An arginine projects from a helix of the target, offering a long flank and a charged tip beside a patch of hydrophobic side chains. That target is the large ribosomal subunit protein mL53 of Fukomys damarensis, and the binder is a nanobody. All structures and binding effects described here come from computation, and none has been measured in a laboratory.

Target sequence: MAAAMARLGLRSIKEVRVQFCPFEKNVESTRTFLQAVSSEKVRSTNLNCTVIVDVRHDGSEPCVDVLFGDGHRLIMRSAHLTAQEMFVAFASHVQARSSAGNGEKSEAGTGR

Starting nanobody: EVQLVESGGGLVQAGGSLRLSCVASGITIRNNLMAWYRQPPGNERDWVATILLRNIKYADSVKGRFTVSRDNAKNTLYLQMNSLEPEDTATYYCWDFNSNIWGQGTLVTVSS

This is the structural model for those sequences.
């Protein structure tokens, strides 16, 4: 699961915000996701990506908020997701940005 | 074996200063989400501060008085405590969120 994030990296991402209550039972998928995002290998794919952690003690649900460079956001209510589901959603959104780049368009002699 | 070992606790008069150390072995803490917590006698464990890379956040009750730092070469997390008050009396714990490992704690007693 974390291997998928390492392959795709953080290239299209501006910020990852992770919010959780560390003593609650519902944080294991959030822990796993944060471990992957903050690992040396994944972080090295984009040193400009900011990882922000908001540790709370008010019983609120964990939340992972991914802000992409193009302004889109992926918000995951991680209490309701397994780590695998989170990585799949993340990979899907990253691949969507990569696929958009594969169909590159340019002003080749059109006089734009 | 992953271990976190706190030290530097002791008895200090109100207004005094103390520096706690948390030495990690079996893991490298450079990119890990680390935190200081404290447990006052007879009370629940309270959050003190969190560090991830260069992002440091403090509980309101200690902001301006406590400073967290990390020495990556020594694999050690520090808590510098200034202007200590009797209410700071607690066992102080180092926590590595990535491995979910806690230290054994070091007792700080602040007398009036």
């Amino acid at each position: 699961m974390a291997a998928a994030m390492a392959r795709l990296g953080l290239r299209s991402i501006k910020e990852v915000r992770v919010q959780f209550c560390p003593f609650e039972k519902n944080v294991e998928s959030t822990r796993t996701f944060l471990q992957a995002v903050s690992s040396e290998k994944v972080r090295s794919t984009n040193l400009n990506c900011t990882v922000i952690v908001d540790v709370r003690h008010d019983g609120s649900e964990p939340c992972v908020d991914v802000l992409f460079g193009d302004g889109h956001r992926l918000i995951m209510r991680s209490a309701h997701l397994t780590a695998q589901e989170m990585f799949v959603a993340f990979a899907s959104h990253v691949q969507a940005r990569s696929s958009a780049g594969n169909g590159e368009k340019s002003e080749a002699g059109t006089g734009r | 074996e992953v271990q976190l070992v706190e030290s530097g606790g002791g008895l200090v008069q109100a207004g005094g200063s103390l520096r706690l150390s948390c030495v990690a072995s079996g893991i490298t803490i450079r990119n890990n989400l680390m935190a200081w917590y404290r447990q006052p006698p007879g009370n629940e464990r309270d959050w003190v501060a969190t560090i991830l890379l260069r992002n440091i956040k403090y509980a309101d009750s200690v902001k301006g008085r406590f400073t967290v730092s990390r020495d990556n070469a020594k694999n050690t997390l520090y808590l510098q405590m200034n202007s200590l008050e009797p209410e700071d009396t607690a066992t102080y714990y180092c926590w590595d969120f990535n491995s979910n490992i806690w230290g054994q704690g070091t007792l700080v007693t602040v007398s009036s």

Residues are numbered sequentially along each chain, without an antibody numbering scheme, and swaps always refer to the binder. The arginine is target Arg31, which shares its helix with Leu34 and Gln35. Beside it lie the target's strand residues Phe20, Val51, Val53 and Val55. The nanobody reaches this surface with its CDR loops and part of its framework, and the starting design serves as the current lead.

The first mutant carries N31Y in CDR1, and predicted binding is essentially unchanged. Binder Asn31 hydrogen-bonds to target Glu40, whereas the tyrosine rests against that glutamate. A polar contact seems to be traded for a packing contact of similar worth, and the swap is not kept.

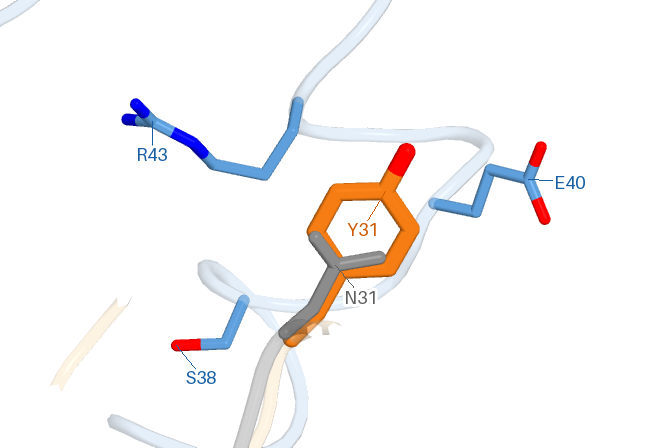
N31Y near target Ser38, Glu40 and Arg43, with the old side chain gray, the new one orange and target residues blue, as in all close-ups. Here and below, any dashes link polar atoms that lie close in one sampled model; the discussion ignores those that don't recur across predictions.

N98F, in CDR3, is predicted to be beneficial. Binder Asn98 touches target Gln35 and hydrogen-bonds to it through its own backbone. Phenylalanine loses that bond but spreads across target Leu34, Gln35 and Ser38. The broad ring probably gains by covering more of the helix, including the greasy leucine. This mutant becomes the current lead.

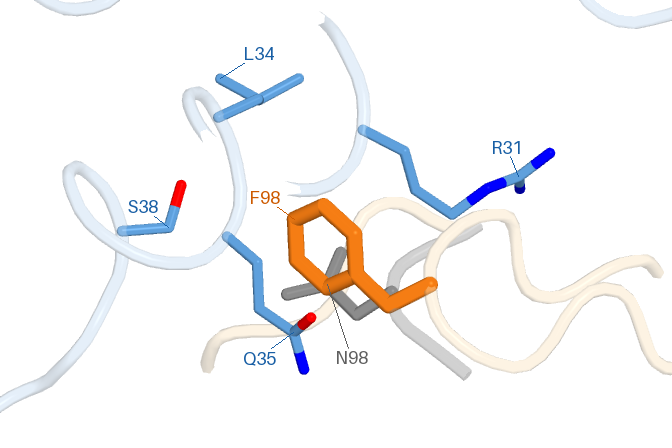
N98F beside target Arg31, Leu34, Gln35 and Ser38.

The CDR2 pair T50D and L53V is strongly disfavored by the calculation. In the current lead, binder Thr50 sits against target Val55 and binder Leu53 against target Arg43. The mutant cannot be placed reliably on the target, so its contacts are unknown. A charge next to a valine and a shortened leucine could each be costly.

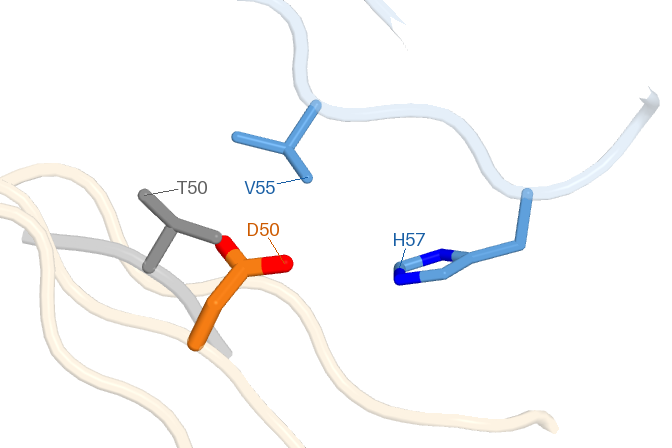
T50D with target Val55 and His57.

With N55G and F98D, predicted binding is greatly reduced, and again no dependable complex emerges. Glycine removes the CDR2 side chain that hydrogen-bonds to the backbone of target Val51. Aspartate replaces the ring covering target Leu34 with a small, charged group that prefers water. Either loss might be responsible.

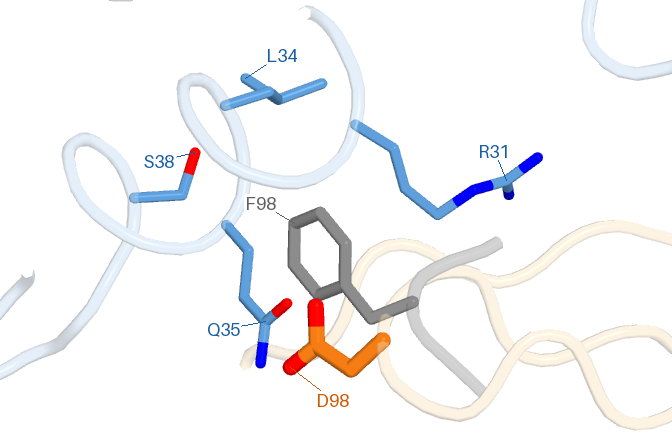
F98D with target Arg31, Leu34, Gln35 and Ser38.

Combining R54I with F98L is predicted to be highly deleterious, leaving the binding mode unresolved. Binder Arg54, in CDR2, only grazes target Leu47, while Phe98 lies along the helix. Leucine keeps position 98 hydrophobic but lacks the flat ring. Shape may therefore matter there, although the isoleucine could equally be at fault.

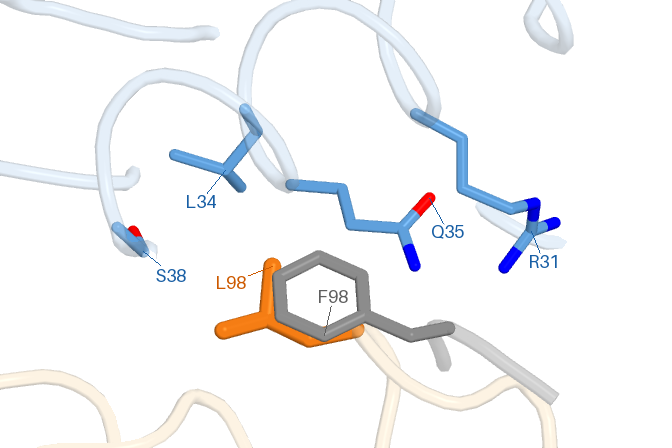
F98L with target Arg31, Leu34, Gln35 and Ser38.

The calculation strongly disfavors L33F together with N55F, and gives no trustworthy placement. Binder Leu33, in CDR1, normally nestles against target Phe20 and Val53, while Asn55 bonds to the target's backbone. The rings may crowd these positions, and phenylalanine cannot replace the asparagine's hydrogen bond.

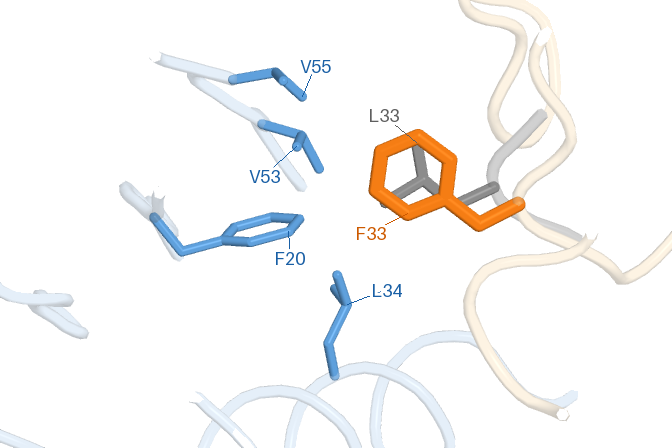
L33F among target Phe20, Leu34, Val53 and Val55.

F97W, in CDR3, is predicted to be neutral. Binder Phe97 lies against target Phe20 and Arg31, with a backbone hydrogen bond to the arginine. Tryptophan preserves all of this, reaches target Pro22 and Val27, and hydrogen-bonds to the Pro22 backbone. Elsewhere, binder Leu52 gains contacts, Asn55 shifts its bond from target Val51 to Val53, and framework Tyr37 loses its packing against target His57. There appears to be room for a larger ring but no net reward, so Phe97 stays.

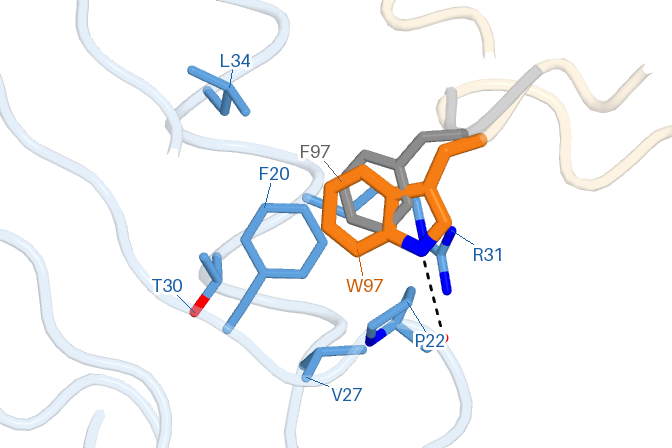
F97W among target Phe20, Pro22, Val27, Thr30, Arg31 and Leu34.

Predicted binding is improved by N55S with N100E. Binder Ser55 touches target Ile52 and hydrogen-bonds to the backbone of target Val53, where the asparagine bonded to Val51. Binder Leu52 and Leu53 gain contacts on that strand, perhaps because the smaller serine lets CDR2 settle in, though binder Lys57 loses a salt bridge to target Asp54. In CDR3, Asn100 hardly reaches target Arg31, whereas Glu100 lies along it and forms a salt bridge, despite the like charge of nearby target Glu28. The credit cannot be divided, and both swaps enter the current lead.

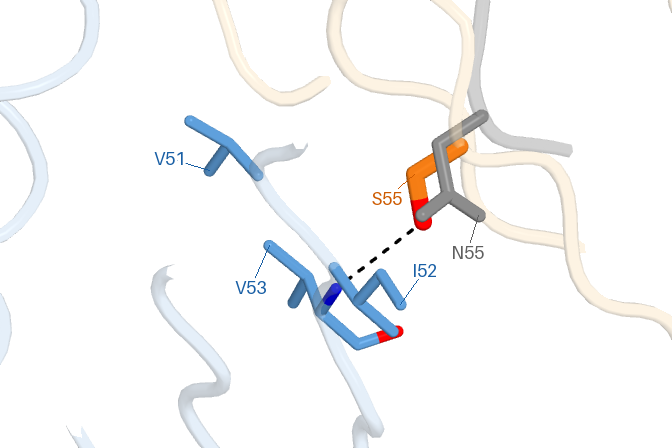
N55S beside target Val51, Ile52 and Val53.

N31Y returns alongside R54E, and this mutant is favored by the calculation. Binder Asn31 now only brushes target Ser38, Glu40 and Arg43, while tyrosine settles against Glu40. Binder Leu53 also gains contact with target Ser38. Neither arginine nor glutamate at position 54 touches the target steadily, so any effect there is presumably indirect or electrostatic. N31Y alone was neutral, but in a different background, so the source of the gain remains uncertain. Both swaps are carried forward.

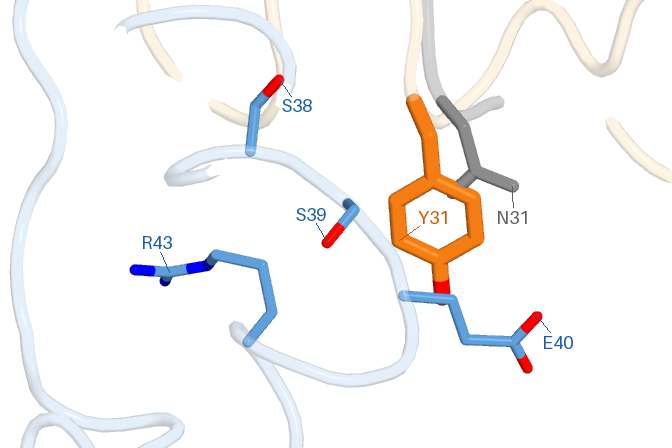
N31Y with target Ser38, Ser39, Glu40 and Arg43.

Y31R with F97L brings a large reduction in predicted binding. The new arginine and its binder neighbor Arg30 form salt bridges with target Glu40, which the tyrosine simply leaned on. Leucine at 97 keeps the backbone bond to target Arg31 and the contact with Pro22, but trades the ring's packing against Phe20 and Arg31 for target Val55. Binder Leu52 and Leu53 lose contacts too. Exposed salt bridges often yield little because they compete with water, and here they seem unable to offset the lost packing.

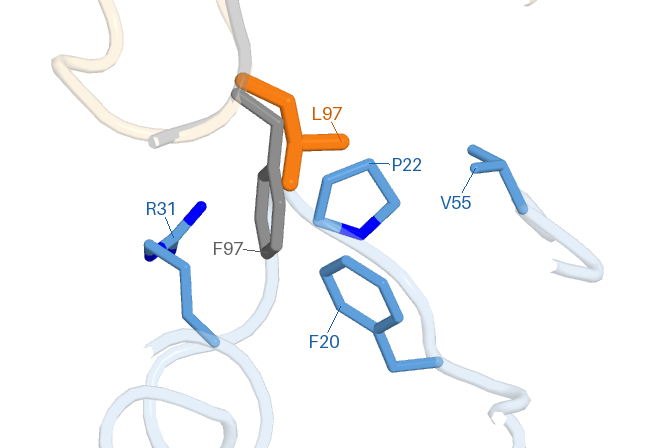
F97L with target Phe20, Pro22, Arg31 and Val55.

L33R plus F97R is predicted to be severely deleterious. Both original side chains meet target Phe20, but the mutant adopts a different pose. Binder Arg33 finds no lasting partner, while Arg97 bonds to the backbone of target His80 and pairs with target Glu85. The hydrophobic center of the original site probably cannot accommodate these charges.

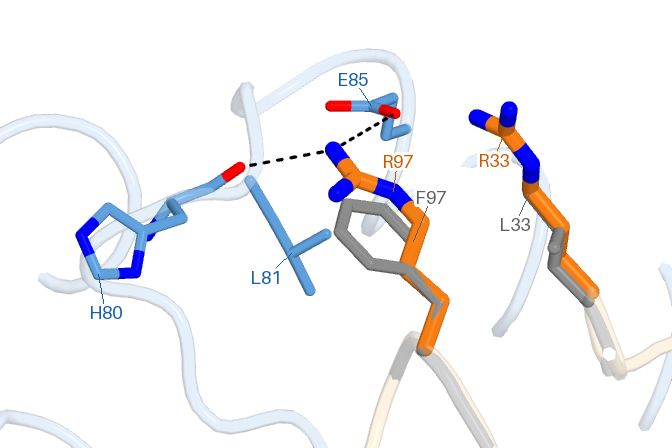
F97R and L33R near target His80, Leu81 and Glu85, with the old binder laid onto the new pose.

E100L leaves predicted binding about the same. Leucine still lies against target Arg31, giving up the glutamate's salt bridge but also its repulsion from target Glu28. Those effects may roughly cancel, suggesting that charge is optional here. The current lead retains Glu100.

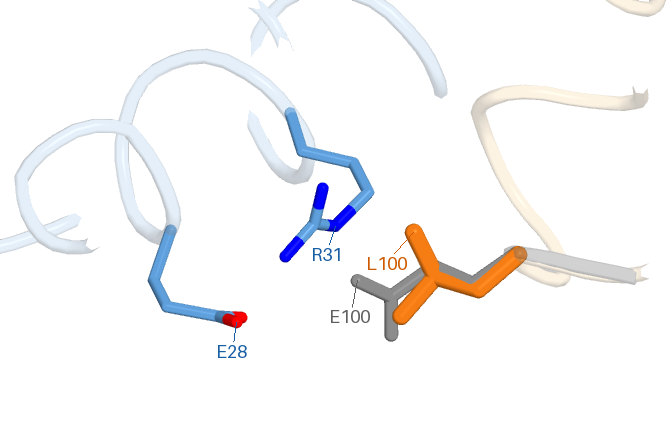
E100L with target Glu28 and Arg31.

E54D paired with F98D is heavily disfavored by the calculation. Position 54 has no stable target contact with either acid. Binder Asp98 touches and hydrogen-bonds to target Gln35 but no longer covers Leu34, which binder Phe97 now reaches. CDR2 also loosens: Thr50 and Leu53 lose their strand contacts, and Ser55 its backbone bond. Losing the ring is the likelier cause, given that N98F alone was beneficial in the predictions, though this mutant does not isolate it.

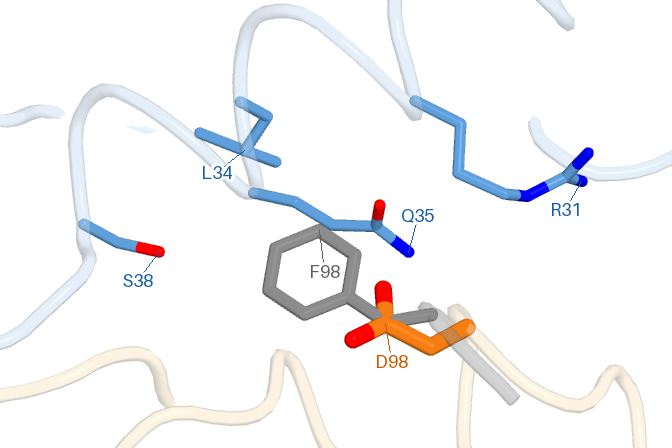
F98D facing target Arg31, Leu34, Gln35 and Ser38.

For L52E with L53V, predicted binding is reduced. Binder Leu52 spans target Leu34, Ser38 and Val53, while binder Leu53 meets target Ser38, Arg43 and Val51. Their replacements merely skim Val51 and Arg43, respectively. Binder Ser55 loses its backbone bond, and the CDR3 rings shift their contacts. The leucines appear to fill the space between helix and strand, a job poorly suited to a charged or shorter side chain.

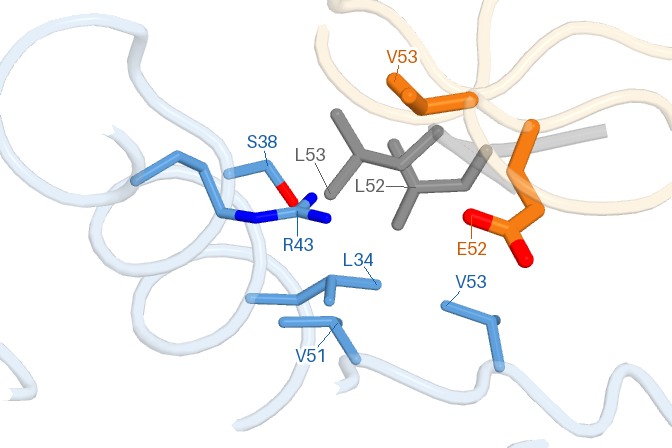
L52E and L53V with target Leu34, Ser38, Arg43, Val51 and Val53.

The mutant with L33I and T50N is predicted to be very deleterious. Isoleucine keeps the leucine's contacts with target Phe20 and Val53, but asparagine scarcely reaches target Val55, where threonine rested. Binder Leu52 and Leu53 also lose some packing. Altered branching or the loss of threonine's methyl group may unsettle CDR2, although the contacts do not fully explain so large a drop.

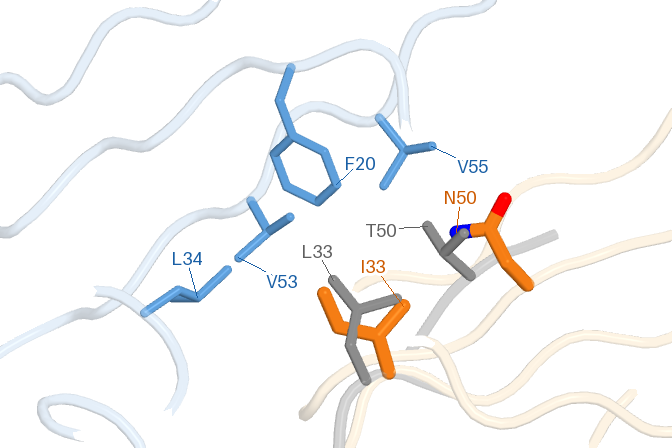
L33I and T50N with target Phe20, Leu34, Val53 and Val55.

The calculation neither favors nor disfavors L53Y. Tyrosine keeps the leucine's contacts with target Ser38, Arg43 and Val51 and adds a hydrogen bond to the Ser38 backbone. Meanwhile, Ser38 loses contact with binder Leu52 and gains it with Phe98. Either large side chain seems to fill this position adequately, and leucine remains.

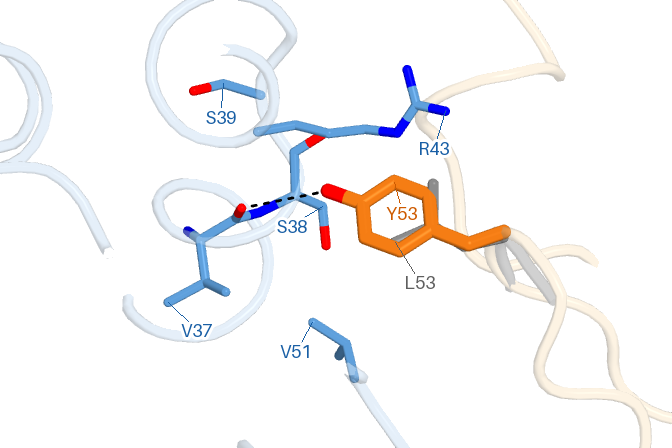
L53Y with target Val37, Ser38, Ser39, Arg43 and Val51.

Y31I and S55Y together are predicted to be deleterious. Isoleucine only brushes target Ser38 and Glu40, losing the tyrosine's firmer contact with the glutamate. Binder Tyr55 lies against target Ile52 and Val53 but lacks the serine's backbone bond, and binder Leu53 leaves target Val51. A ring may be too bulky for this strand edge, though the swap at 31 could contribute.

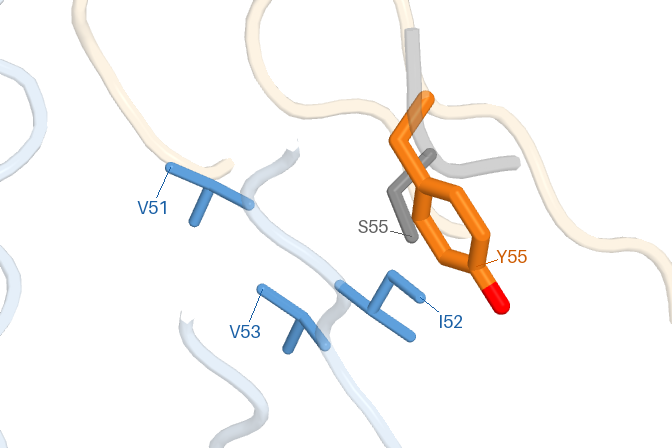
S55Y beside target Val51, Ile52 and Val53.

N32H, in CDR1, improves predicted binding. Binder Asn32 has no persistent target contact, and histidine makes only a glancing one with target Gln35. The contacts do not explain the gain, which might come from the shape of the loop. The swap joins the current lead.

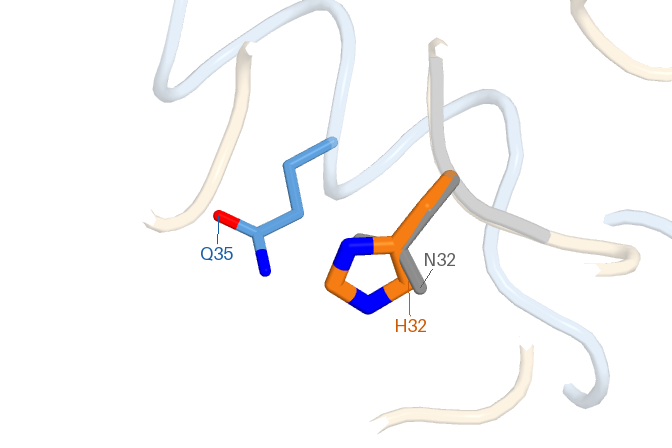
N32H near target Gln35.

L53D with E100Q is disfavored by the calculation. Binder Asp53 forms a salt bridge with target Arg43 but gives up the leucine's packing against Ser38, Arg43 and Val51, and binder Leu52 also leaves Ser38. Binder Gln100 stays against target Arg31, with a hydrogen bond replacing the salt bridge. Since removing that charge was neutral in E100L, position 53 is the more probable cause.

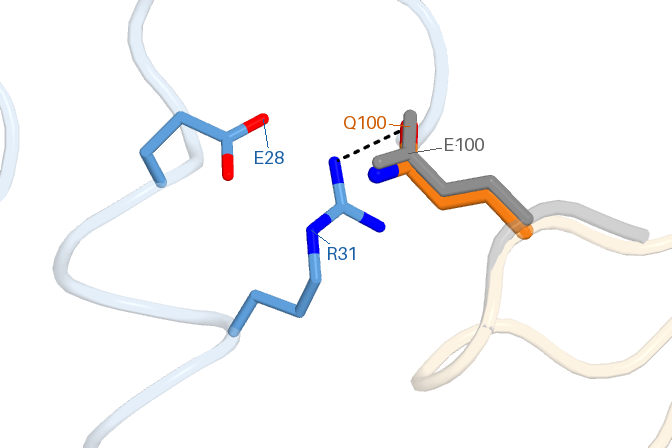
E100Q with target Glu28 and Arg31.

The best design overall is the N32H mutant, which also carries N31Y, R54E, N55S, N98F and N100E. Its predicted binding is greatly improved over the start, and its interface is modelled with confidence.

Final nanobody: EVQLVESGGGLVQAGGSLRLSCVASGITIRYHLMAWYRQPPGNERDWVATILLESIKYADSVKGRFTVSRDNAKNTLYLQMNSLEPEDTATYYCWDFFSEIWGQGTLVTVSS

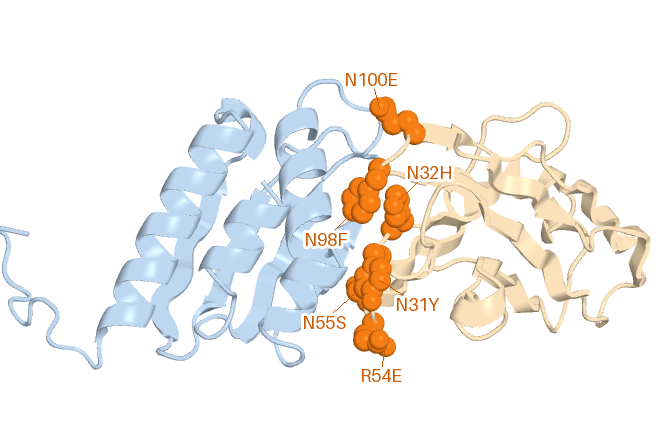
The final complex, with the target pale blue, the binder pale orange and side chains that differ from the start as orange spheres.

For this target, the predictions favor a well-fitted hydrophobic center. Binder position 97 suits phenylalanine or tryptophan against target Phe20, Pro22 and Arg31, and position 98 suits phenylalanine over target Leu34 and Gln35. Binder Leu33, Thr50 and Leu52 cover the neighboring hydrophobic surface and seem best retained, although they were changed only in pairs. Position 53 takes leucine or tyrosine, and position 55 appears to want a small polar side chain that bonds to the target's strand backbone. Binder Tyr37, Trp47, Trp95 and Trp102, never varied, complete the interface around target Pro22, Phe23 and His57.

At the rim, the predictions favor histidine at binder position 32, accept glutamate or leucine at 100, and support Tyr31 and Glu54 as a pair. They disfavor mutants that put charges into the hydrophobic center, shrink the CDR3 rings, place a ring at 55, or give up close packing in exchange for a salt bridge.